Q: What surface does the binder cover on this target, a bacterial 3-demethylubiquinone-9 3-methyltransferase domain protein? The binder is a nanobody, and both chains are numbered sequentially, without antibody numbering.

Target: MNGQRFSAYNGGPEFKFSWGVSFMIHVETQKEVDHYWNALSEGGKELMCGWVEDKFGMVWQVTPNILLELISHKDPIKREKATQAMLKMRKIDISVLKEAVK

Starting nanobody: QVQLVESGGGLVQAGGSLRLSCAASGSIKIAFYTGWYRQAPGKQRELVAAILLQRYEIYADSVKGRFTLSRDNAKNTVYLQMNSLKPEDTAVYYCNVKGYEPYWGQGTQVTVSS

Predicted starting complex, target first:
């Protein structure tokens, strides 16, 4: 990993390989989103909302930081628009998120 | 093949509480998104509350502070605790679960009388 921050959910910190455990990859750019999404989905399954199951059955969330900022935005209108846009995605598209909240 | 069964709706006085349940049957291995929506007569279906990214709870502004999500992954069940109910909360409530495709339940009626 190129220094990306990781977070574990549903299994506690650093807990690996429990059913329902997923890992979040925090990225900044669409190029980074595409890079990890393509690598992880090869031989795996594309899911929803930035989620992907790799060929080993591990579940990952490829999450640009702007998504987290927008779905937790103090402005409830922007928060809702970003959330609705995300709910229609498999791989996260940053430009679509930014357009949705304008 | 996959069925979502909502339960816990009913008639309740304003200020009262209800707890909705959404139980999944069939082959859903994992829920990546679980949400509650509601639709009042003549209105569009609206998001009430959801669990995103297995951690992020979001609530419509109209229910924030009154409604609480919880989830039992071992039972494939999501709950919506609805407190301090108001007549404006009257609607059919639907459970939505997303995996490789979206699934919807048939809905459960919540009626709040004043």
């Amino acid at each position: 990993m190129n220094g990306q921050r990781f977070s574990a959910y549903n299994g506690g910190p650093e807990f690996k390989f429990s059913w329902g455990v997923s890992f979040m990859i925090h990225v900044e750019t669409q190029k980074e989103v595409d890079h990890y999404w393509n690598a992880l989905s090869e031989g795996g399954k594309e899911l929803m909302c930035g989620w992907v199951e790799d060929k080993f059955g591990m579940v990952w969330q490829v999450t640009p930081n702007i998504l987290l900022e927008l779905i937790s935005h103090k402005d409830p209108i922007k928060r809702e628009k970003a959330t609705q846009a995300m709910l229609k995605m498999r791989k996260i598209d940053i430009s679509v998120l930014k357009e949705a909240v304008k | 093949q996959v069925q979502l069964v909502e339960s816990g709706g009913g008639l309740v006085q304003a200020g009262g509480s209800l707890r909705l349940s959404c139980a999944a049957s069939g082959s859903i291995k994992i829920a990546f998104y679980t949400g509650w929506y509601r639709q009042a007569p003549g209105k569009q279906r609206e998001l009430v509350a959801a669990i995103l990214l297995q951690r992020y709870e979001i609530y419509a502004d109209s229910v924030k502070g009154r409604f609480t999500l919880s989830r039992d992954n071992a039972k494939n069940t999501v709950y919506l605790q609805m407190n301090s109910l108001k007549p404006e909360d009257t609607a059919v409530y639907y459970c939505n679960v997303k995996g490789y495709e979206p699934y919807w339940g048939q809905g459960t009626q919540v009626t709040v009388s004043s």

A: It covers a largely hydrophobic patch of strands and helices. The target's strands present L47 and W51, with charged K45 and E53 nearby, and its helices present I71, M86 and L87. Every structure and outcome here is computed rather than measured, with each effect reflecting how a predicted interface is rated.

Q: What does Q54W do in the binder's CDR2?

A: The predicted effect is negative. Q54 rests against the target's W51, but with tryptophan there the binder has no reliable placement. The large ring may be too bulky for this spot.

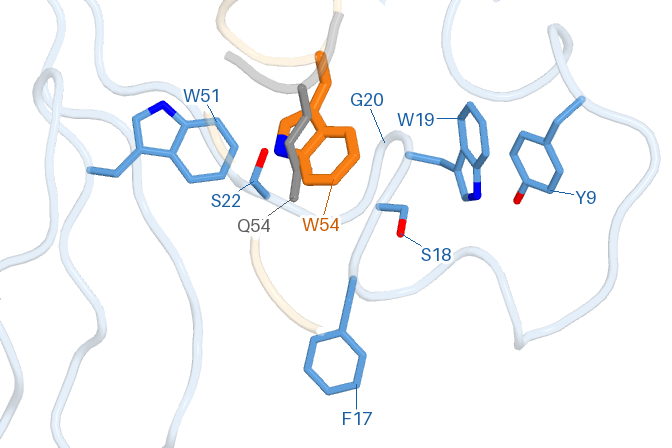
Close-up of Q54W near target Y9, W19 and W51, with the old side chain gray, the new one orange and target residues blue. Each close-up shows one of several predicted models, with close polar atoms joined by dashes; the text counts only contacts that most of the models share.

Q: How about F32R in CDR1, L53F in CDR2 and K98S in CDR3?

A: The modelled interaction gets weaker. Binder F32 and L53 both lie against target W51 in the parent, while K98 grazes L87. The variant cannot be docked with confidence. Charge or extra bulk beside the tryptophan could be responsible, but the edits cannot be separated.

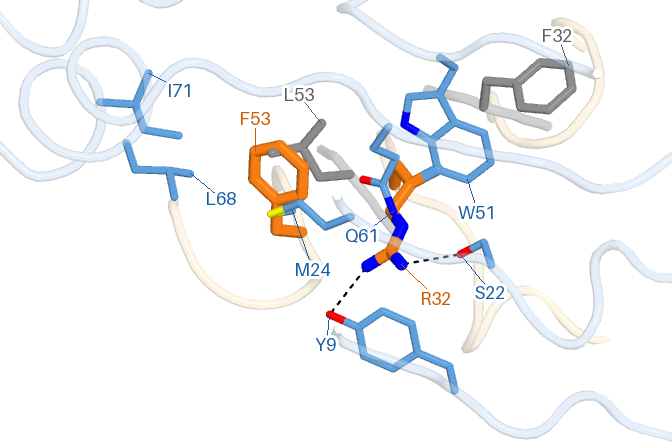
L53F and F32R, with target W51, Q61 and I71.

Q: And F32L, L53I and, in CDR3, Y100K?

A: This also has a negative predicted effect, and the pose is again uncertain. The edits reshape two side chains touching target W51 and remove a tyrosine that packs against K45 and L47 and hydrogen-bonds to E53. Lysine might be repelled by the target's K45, though that is only one possible cause.

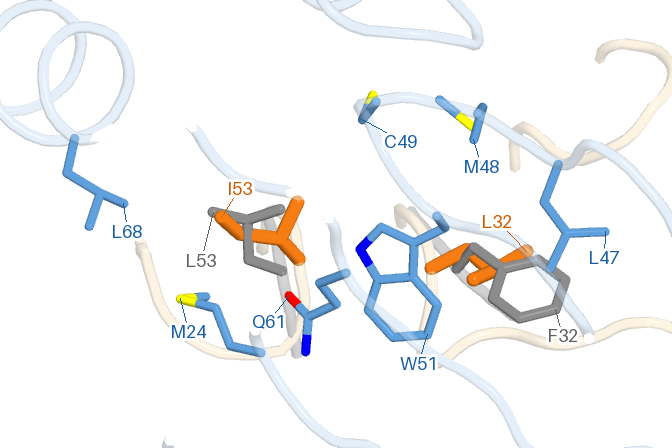
L53I and F32L, with target M48, C49 and W51.

Q: What happens with R55A in CDR2?

A: The modelled interaction is about unchanged. Arginine leans on the target's Y9, whereas alanine makes no lasting contact, so that packing appears dispensable. The starting design remains the parent.

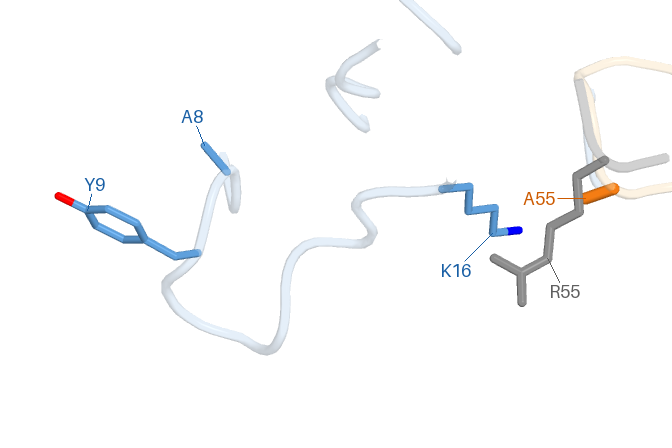
R55A, with target A8, Y9 and K16.

Q: What about Q54G?

A: The predicted effect is positive, and this variant becomes the parent. Glycine only brushes target Y9 and W51, but the backbone of binder L53 gains a hydrogen bond to Q61, and K98 now packs against L87. Removing the side chain may let the loop settle closer, which would also fit the result with tryptophan.

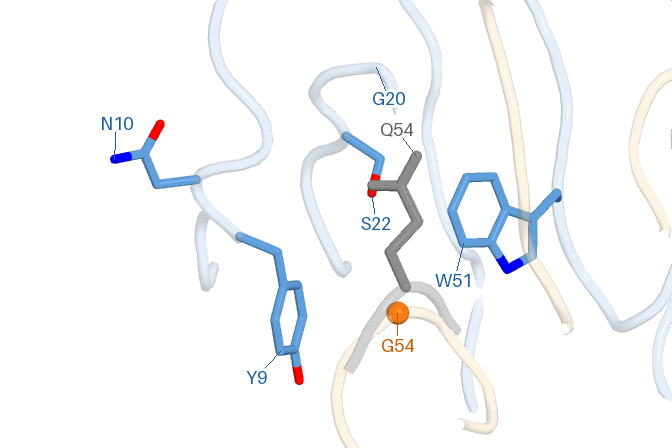
Q54G, with target Y9, S22 and W51.

Q: What follows from K29A and F32P in CDR1, with G99Y in CDR3?

A: The modelled interaction gets much stronger, and all three edits are carried forward. Where G99 had no steady contact, tyrosine packs against target L47, and its backbone hydrogen-bonds to that of M48. Proline keeps phenylalanine's contacts with M48, C49 and W51, while position 29 moves from grazing S18 and W19 to grazing G20.

The pose shifts: binder L53 gains packing against W51 but loses its bond to Q61, and A31 leaves W19. Pairing with the target's strand is a plausible source of the gain, although no edit is isolated.

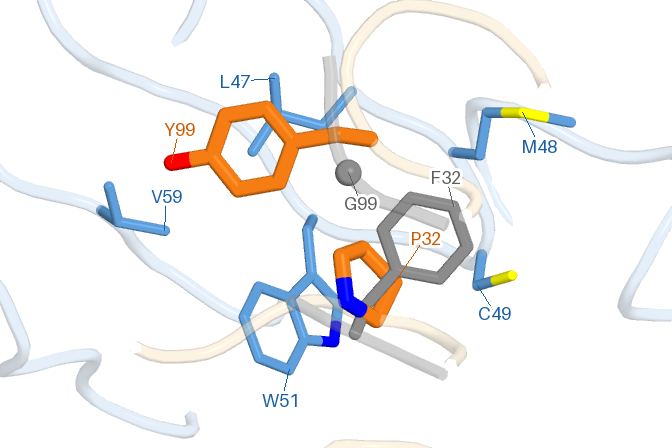
F32P and G99Y, with target L47, M48, C49 and W51.

Q: How does the new parent respond to A31S, G54E and Y99F?

A: With a strongly negative predicted effect, which the contacts do little to explain. Serine skims target W51 as alanine does, and phenylalanine keeps both the L47 packing and the backbone bond to M48. Glutamate now presses against W51. A charged side chain may be unwelcome where glycine served well, but the other edits could contribute.

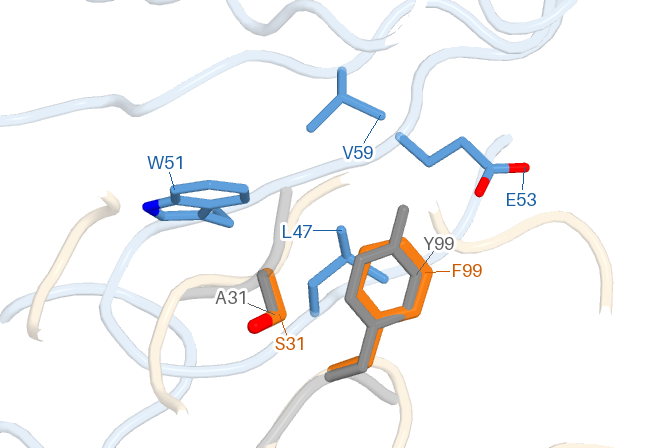
Y99F and A31S, with target L47, W51 and E53.

Q: What does Y100D do alone?

A: The predicted effect is neutral, so the parent stays. Aspartate gives up tyrosine's packing against target L47 and its hydrogen bond to E53, but forms a salt bridge with K45 and keeps a backbone hydrogen bond to R90. Binder Y99 takes over the bond to E53, so gains and losses seem to cancel.

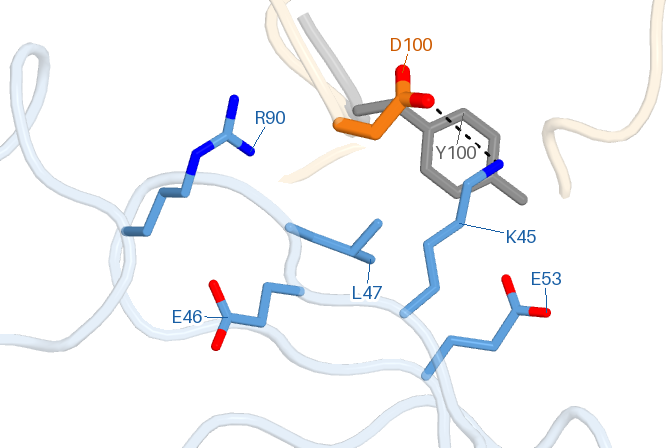
Y100D, with target K45, L47, E53 and R90.

Q: And Y100D together with I30R in CDR1 and P102L in CDR3?

A: Here the modelled interaction weakens. Arginine trades isoleucine's packing against target G20 and W51 for a salt bridge with E53, but the pose shifts and CDR3 loses much of its hold. D100 merely grazes M48, L102 drops proline's contact with that residue, and Y99 loses both L47 and its backbone bond. New contacts from binder Y33 to T83 and from K98 to the L87 backbone apparently do not compensate.

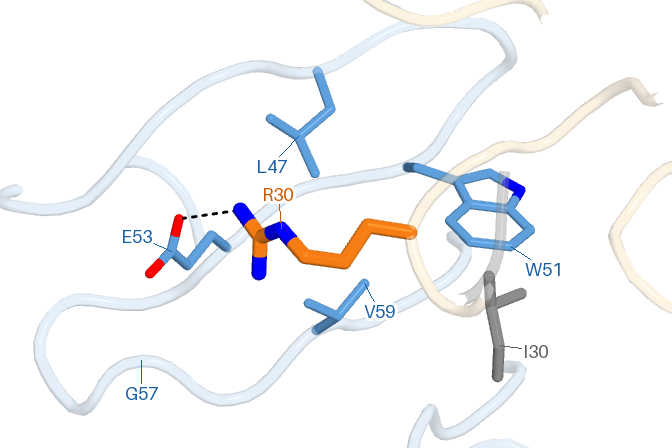
I30R, with the old binder laid onto the new pose and target W51, E53, G57 and V59.

Q: What about P102E by itself?

A: It makes little predicted difference. Glutamate only brushes the target's M48, where proline packs against it, and binder P32 picks up L47. Close packing from position 102 therefore seems optional.

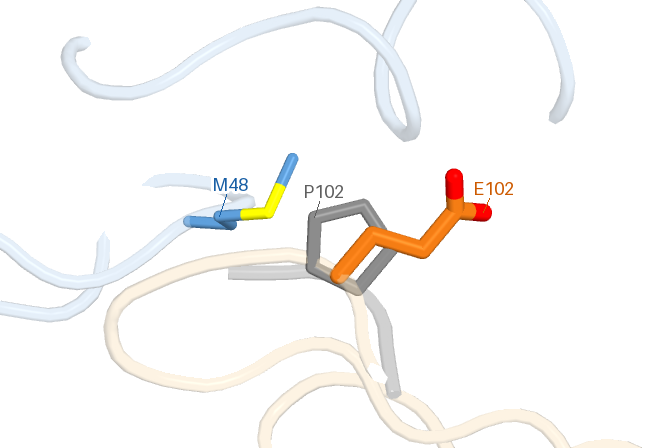
P102E, with target M48.

Q: What is the result of G26F and I30D in CDR1, plus K98W?

A: The modelled interaction becomes far weaker. Position 26 stays off the target, and tryptophan touches M48 and L87 as lysine does. Aspartate leaves G20 and W51 to hydrogen-bond with S18 and the W19 backbone. The pose moves, adding contacts at target R79 and T83, while binder Y99 loses L47 and its bond to M48, and Y100 loses K45. Displacement of CDR3 from the strand probably matters, whichever edit causes it.

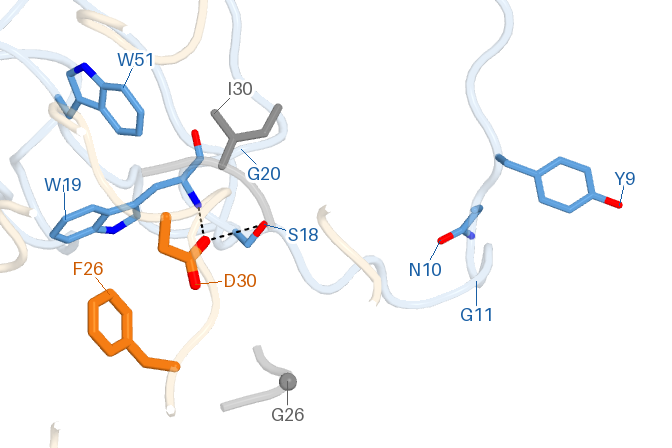
I30D and G26F, with target S18, W19, G20 and W51.

Q: How does L53T fare?

A: Its predicted effect is negative. Leucine spans the target's W51, I71 and M86, while threonine reaches only M86, though binder Y56 gains S72. A shorter, more polar side chain probably leaves this hydrophobic hollow underfilled.

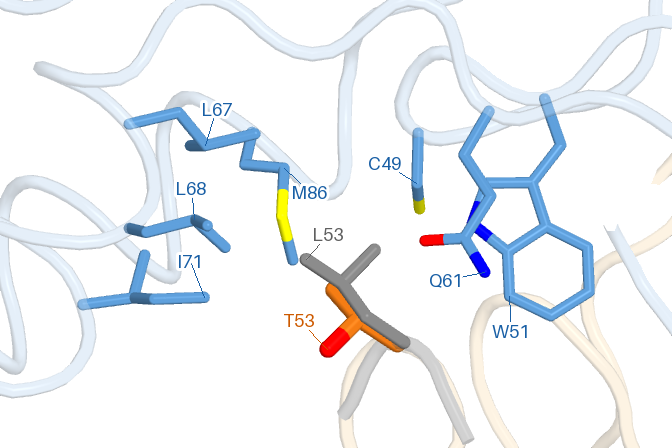
L53T, with target W51, I71 and M86.

Q: And L53I, this time with A31V and Y100N?

A: The modelled interaction holds roughly steady. Isoleucine keeps leucine's contacts with target W51, I71 and M86, supporting the need for a hydrophobe of that size. Valine, like alanine, skims W51. Asparagine retains K45 and R90 but gives up L47, with binder Y99 taking over the bond to E53, and Y56 swaps L68 for S72.

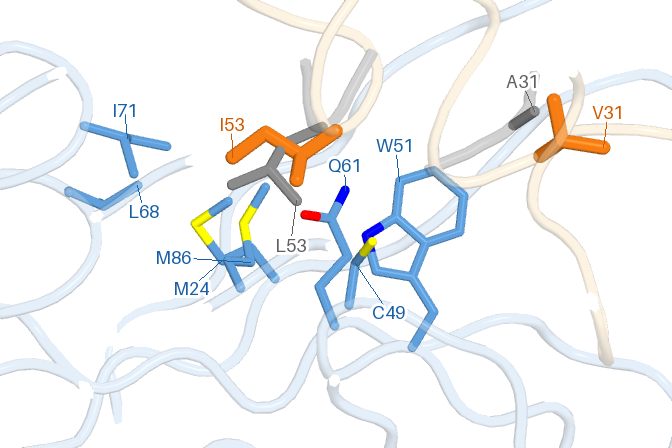
L53I and A31V, with target W51, I71 and M86.

Q: What do R55I, K98A and, in CDR3, E101G do?

A: Together they weaken the modelled interaction. In this parent R55 packs against and hydrogen-bonds to target Y9, and isoleucine does neither. Alanine keeps M48 but misses L87, glycine drops a faint touch on R90, and binder Y100 loses its bond to E53. Several small losses may be adding up.

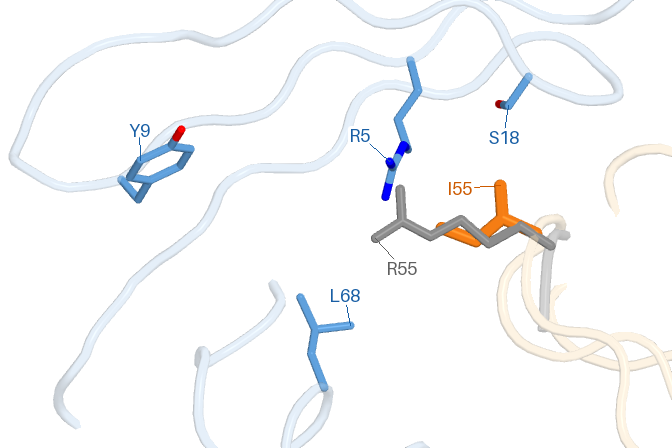
R55I, with target R5, Y9 and L68.

Q: What about I30R and Y100D combined with A31F?

A: The predicted effect is positive, making this the new parent. With a shift in pose, R30 leaves target G20 and W51, forms a salt bridge with E53, hydrogen-bonds to the G57 backbone and packs against V59. D100 pairs with K45, and Y99 gains a hydrogen bond to E53. F31 only skims W51, as alanine did.

Complementary charges plausibly help, but they are no guarantee: the same two edits accompanied by P102L instead of A31F gave a weaker modelled interaction, with Y99 off the strand.

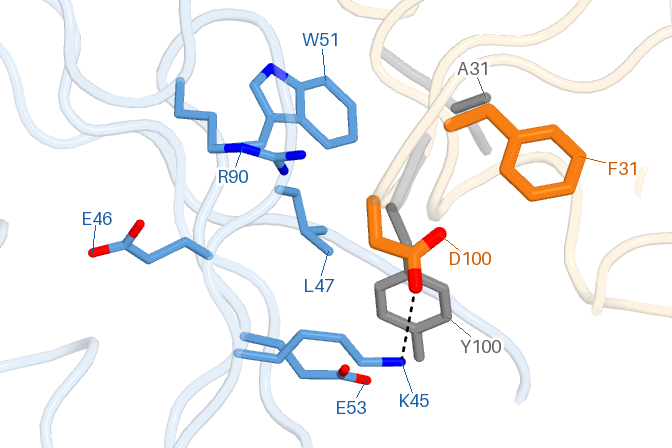
Y100D and A31F, with target K45, W51, E53 and R90.

Q: On that parent, what happens with R55I, Y56V and K98A?

A: There is no clear predicted change. Position 55 has only glancing contacts either way. Valine keeps target I71 but loses L68, and alanine keeps M48 but loses L87. The pose adjusts so that binder L52 reaches I71 and M86, and L53 reaches L67, perhaps making up the difference.

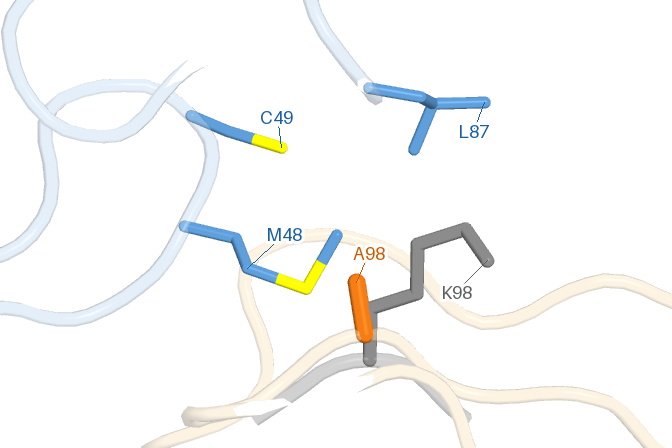
K98A, with target M48, C49 and L87.

Q: And Y56V and K98A with E57I in CDR2?

A: The modelled interaction stays about level, and the parent is kept. Position 57 has no steady contact as either residue. Target L68 and L87 are again released by the shortened side chains, while binder L52 gains I71, L53 gains L67 and R55 gains M24. Neighbouring residues seem able to share this packing.

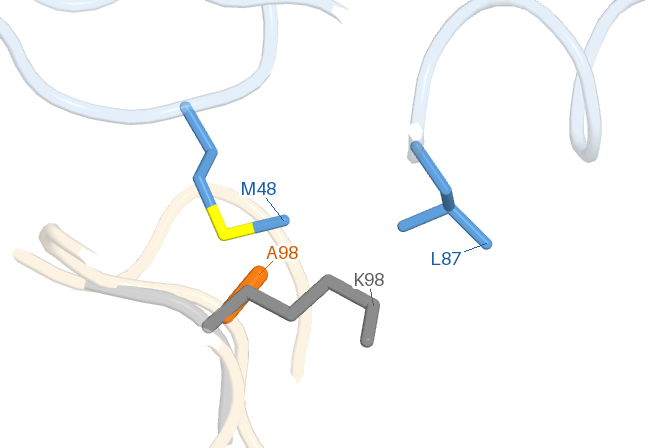
K98A, with target M48 and L87.

Q: What does Y33R do in CDR1?

A: The predicted effect is strongly negative. Tyrosine lies against the target's L87, and with arginine no dependable pose emerges. Replacing an aromatic ring with a flexible, charged side chain probably suits this hydrophobic spot poorly.

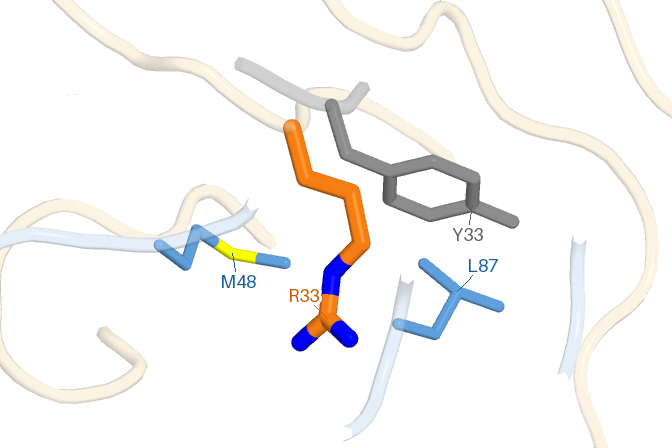
Y33R, with target M48 and L87.

Q: Which design comes out best overall?

A: The one carrying K29A, I30R, A31F, F32P, Q54G, G99Y and Y100D. Its modelled interaction is much stronger than the starting design's, and its interface is predicted with confidence.

Final nanobody: QVQLVESGGGLVQAGGSLRLSCAASGSIARFPYTGWYRQAPGKQRELVAAILLGRYEIYADSVKGRFTLSRDNAKNTVYLQMNSLKPEDTAVYYCNVKYDEPYWGQGTQVTVSS

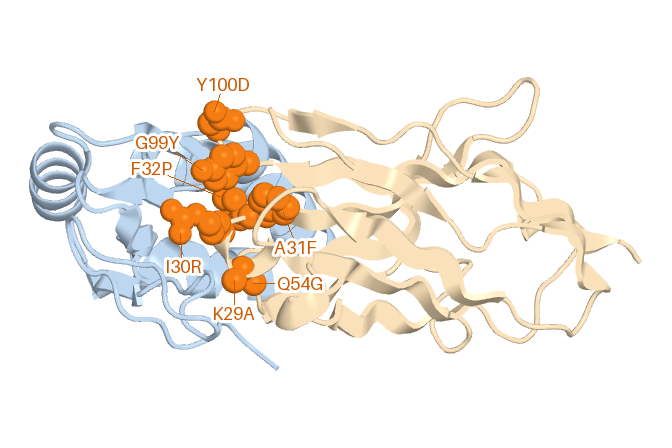
The whole final complex, with the target pale blue, the binder pale orange and side chains that differ from the start as orange spheres.

Q: So what does this target want from a binder?

A: The predictions favor a hydrophobic centre: proline at binder position 32 against target M48, C49 and W51, tyrosine at 33 against L87, and leucine or isoleucine at 53 against W51 and M86. Glycine is preferred at 54. They also favor tyrosine at 99, lying on L47 with its backbone paired to M48. At the rim, R30 and D100 complement target E53 and K45, though their benefit appears only in combination with A31F. Binder positions 55, 56, 98 and 102 tolerate some substitution.

The predictions argue against arginine at 33, bulk at 54, a small polar residue at 53, and combinations that pull Y99 away from the target's strand.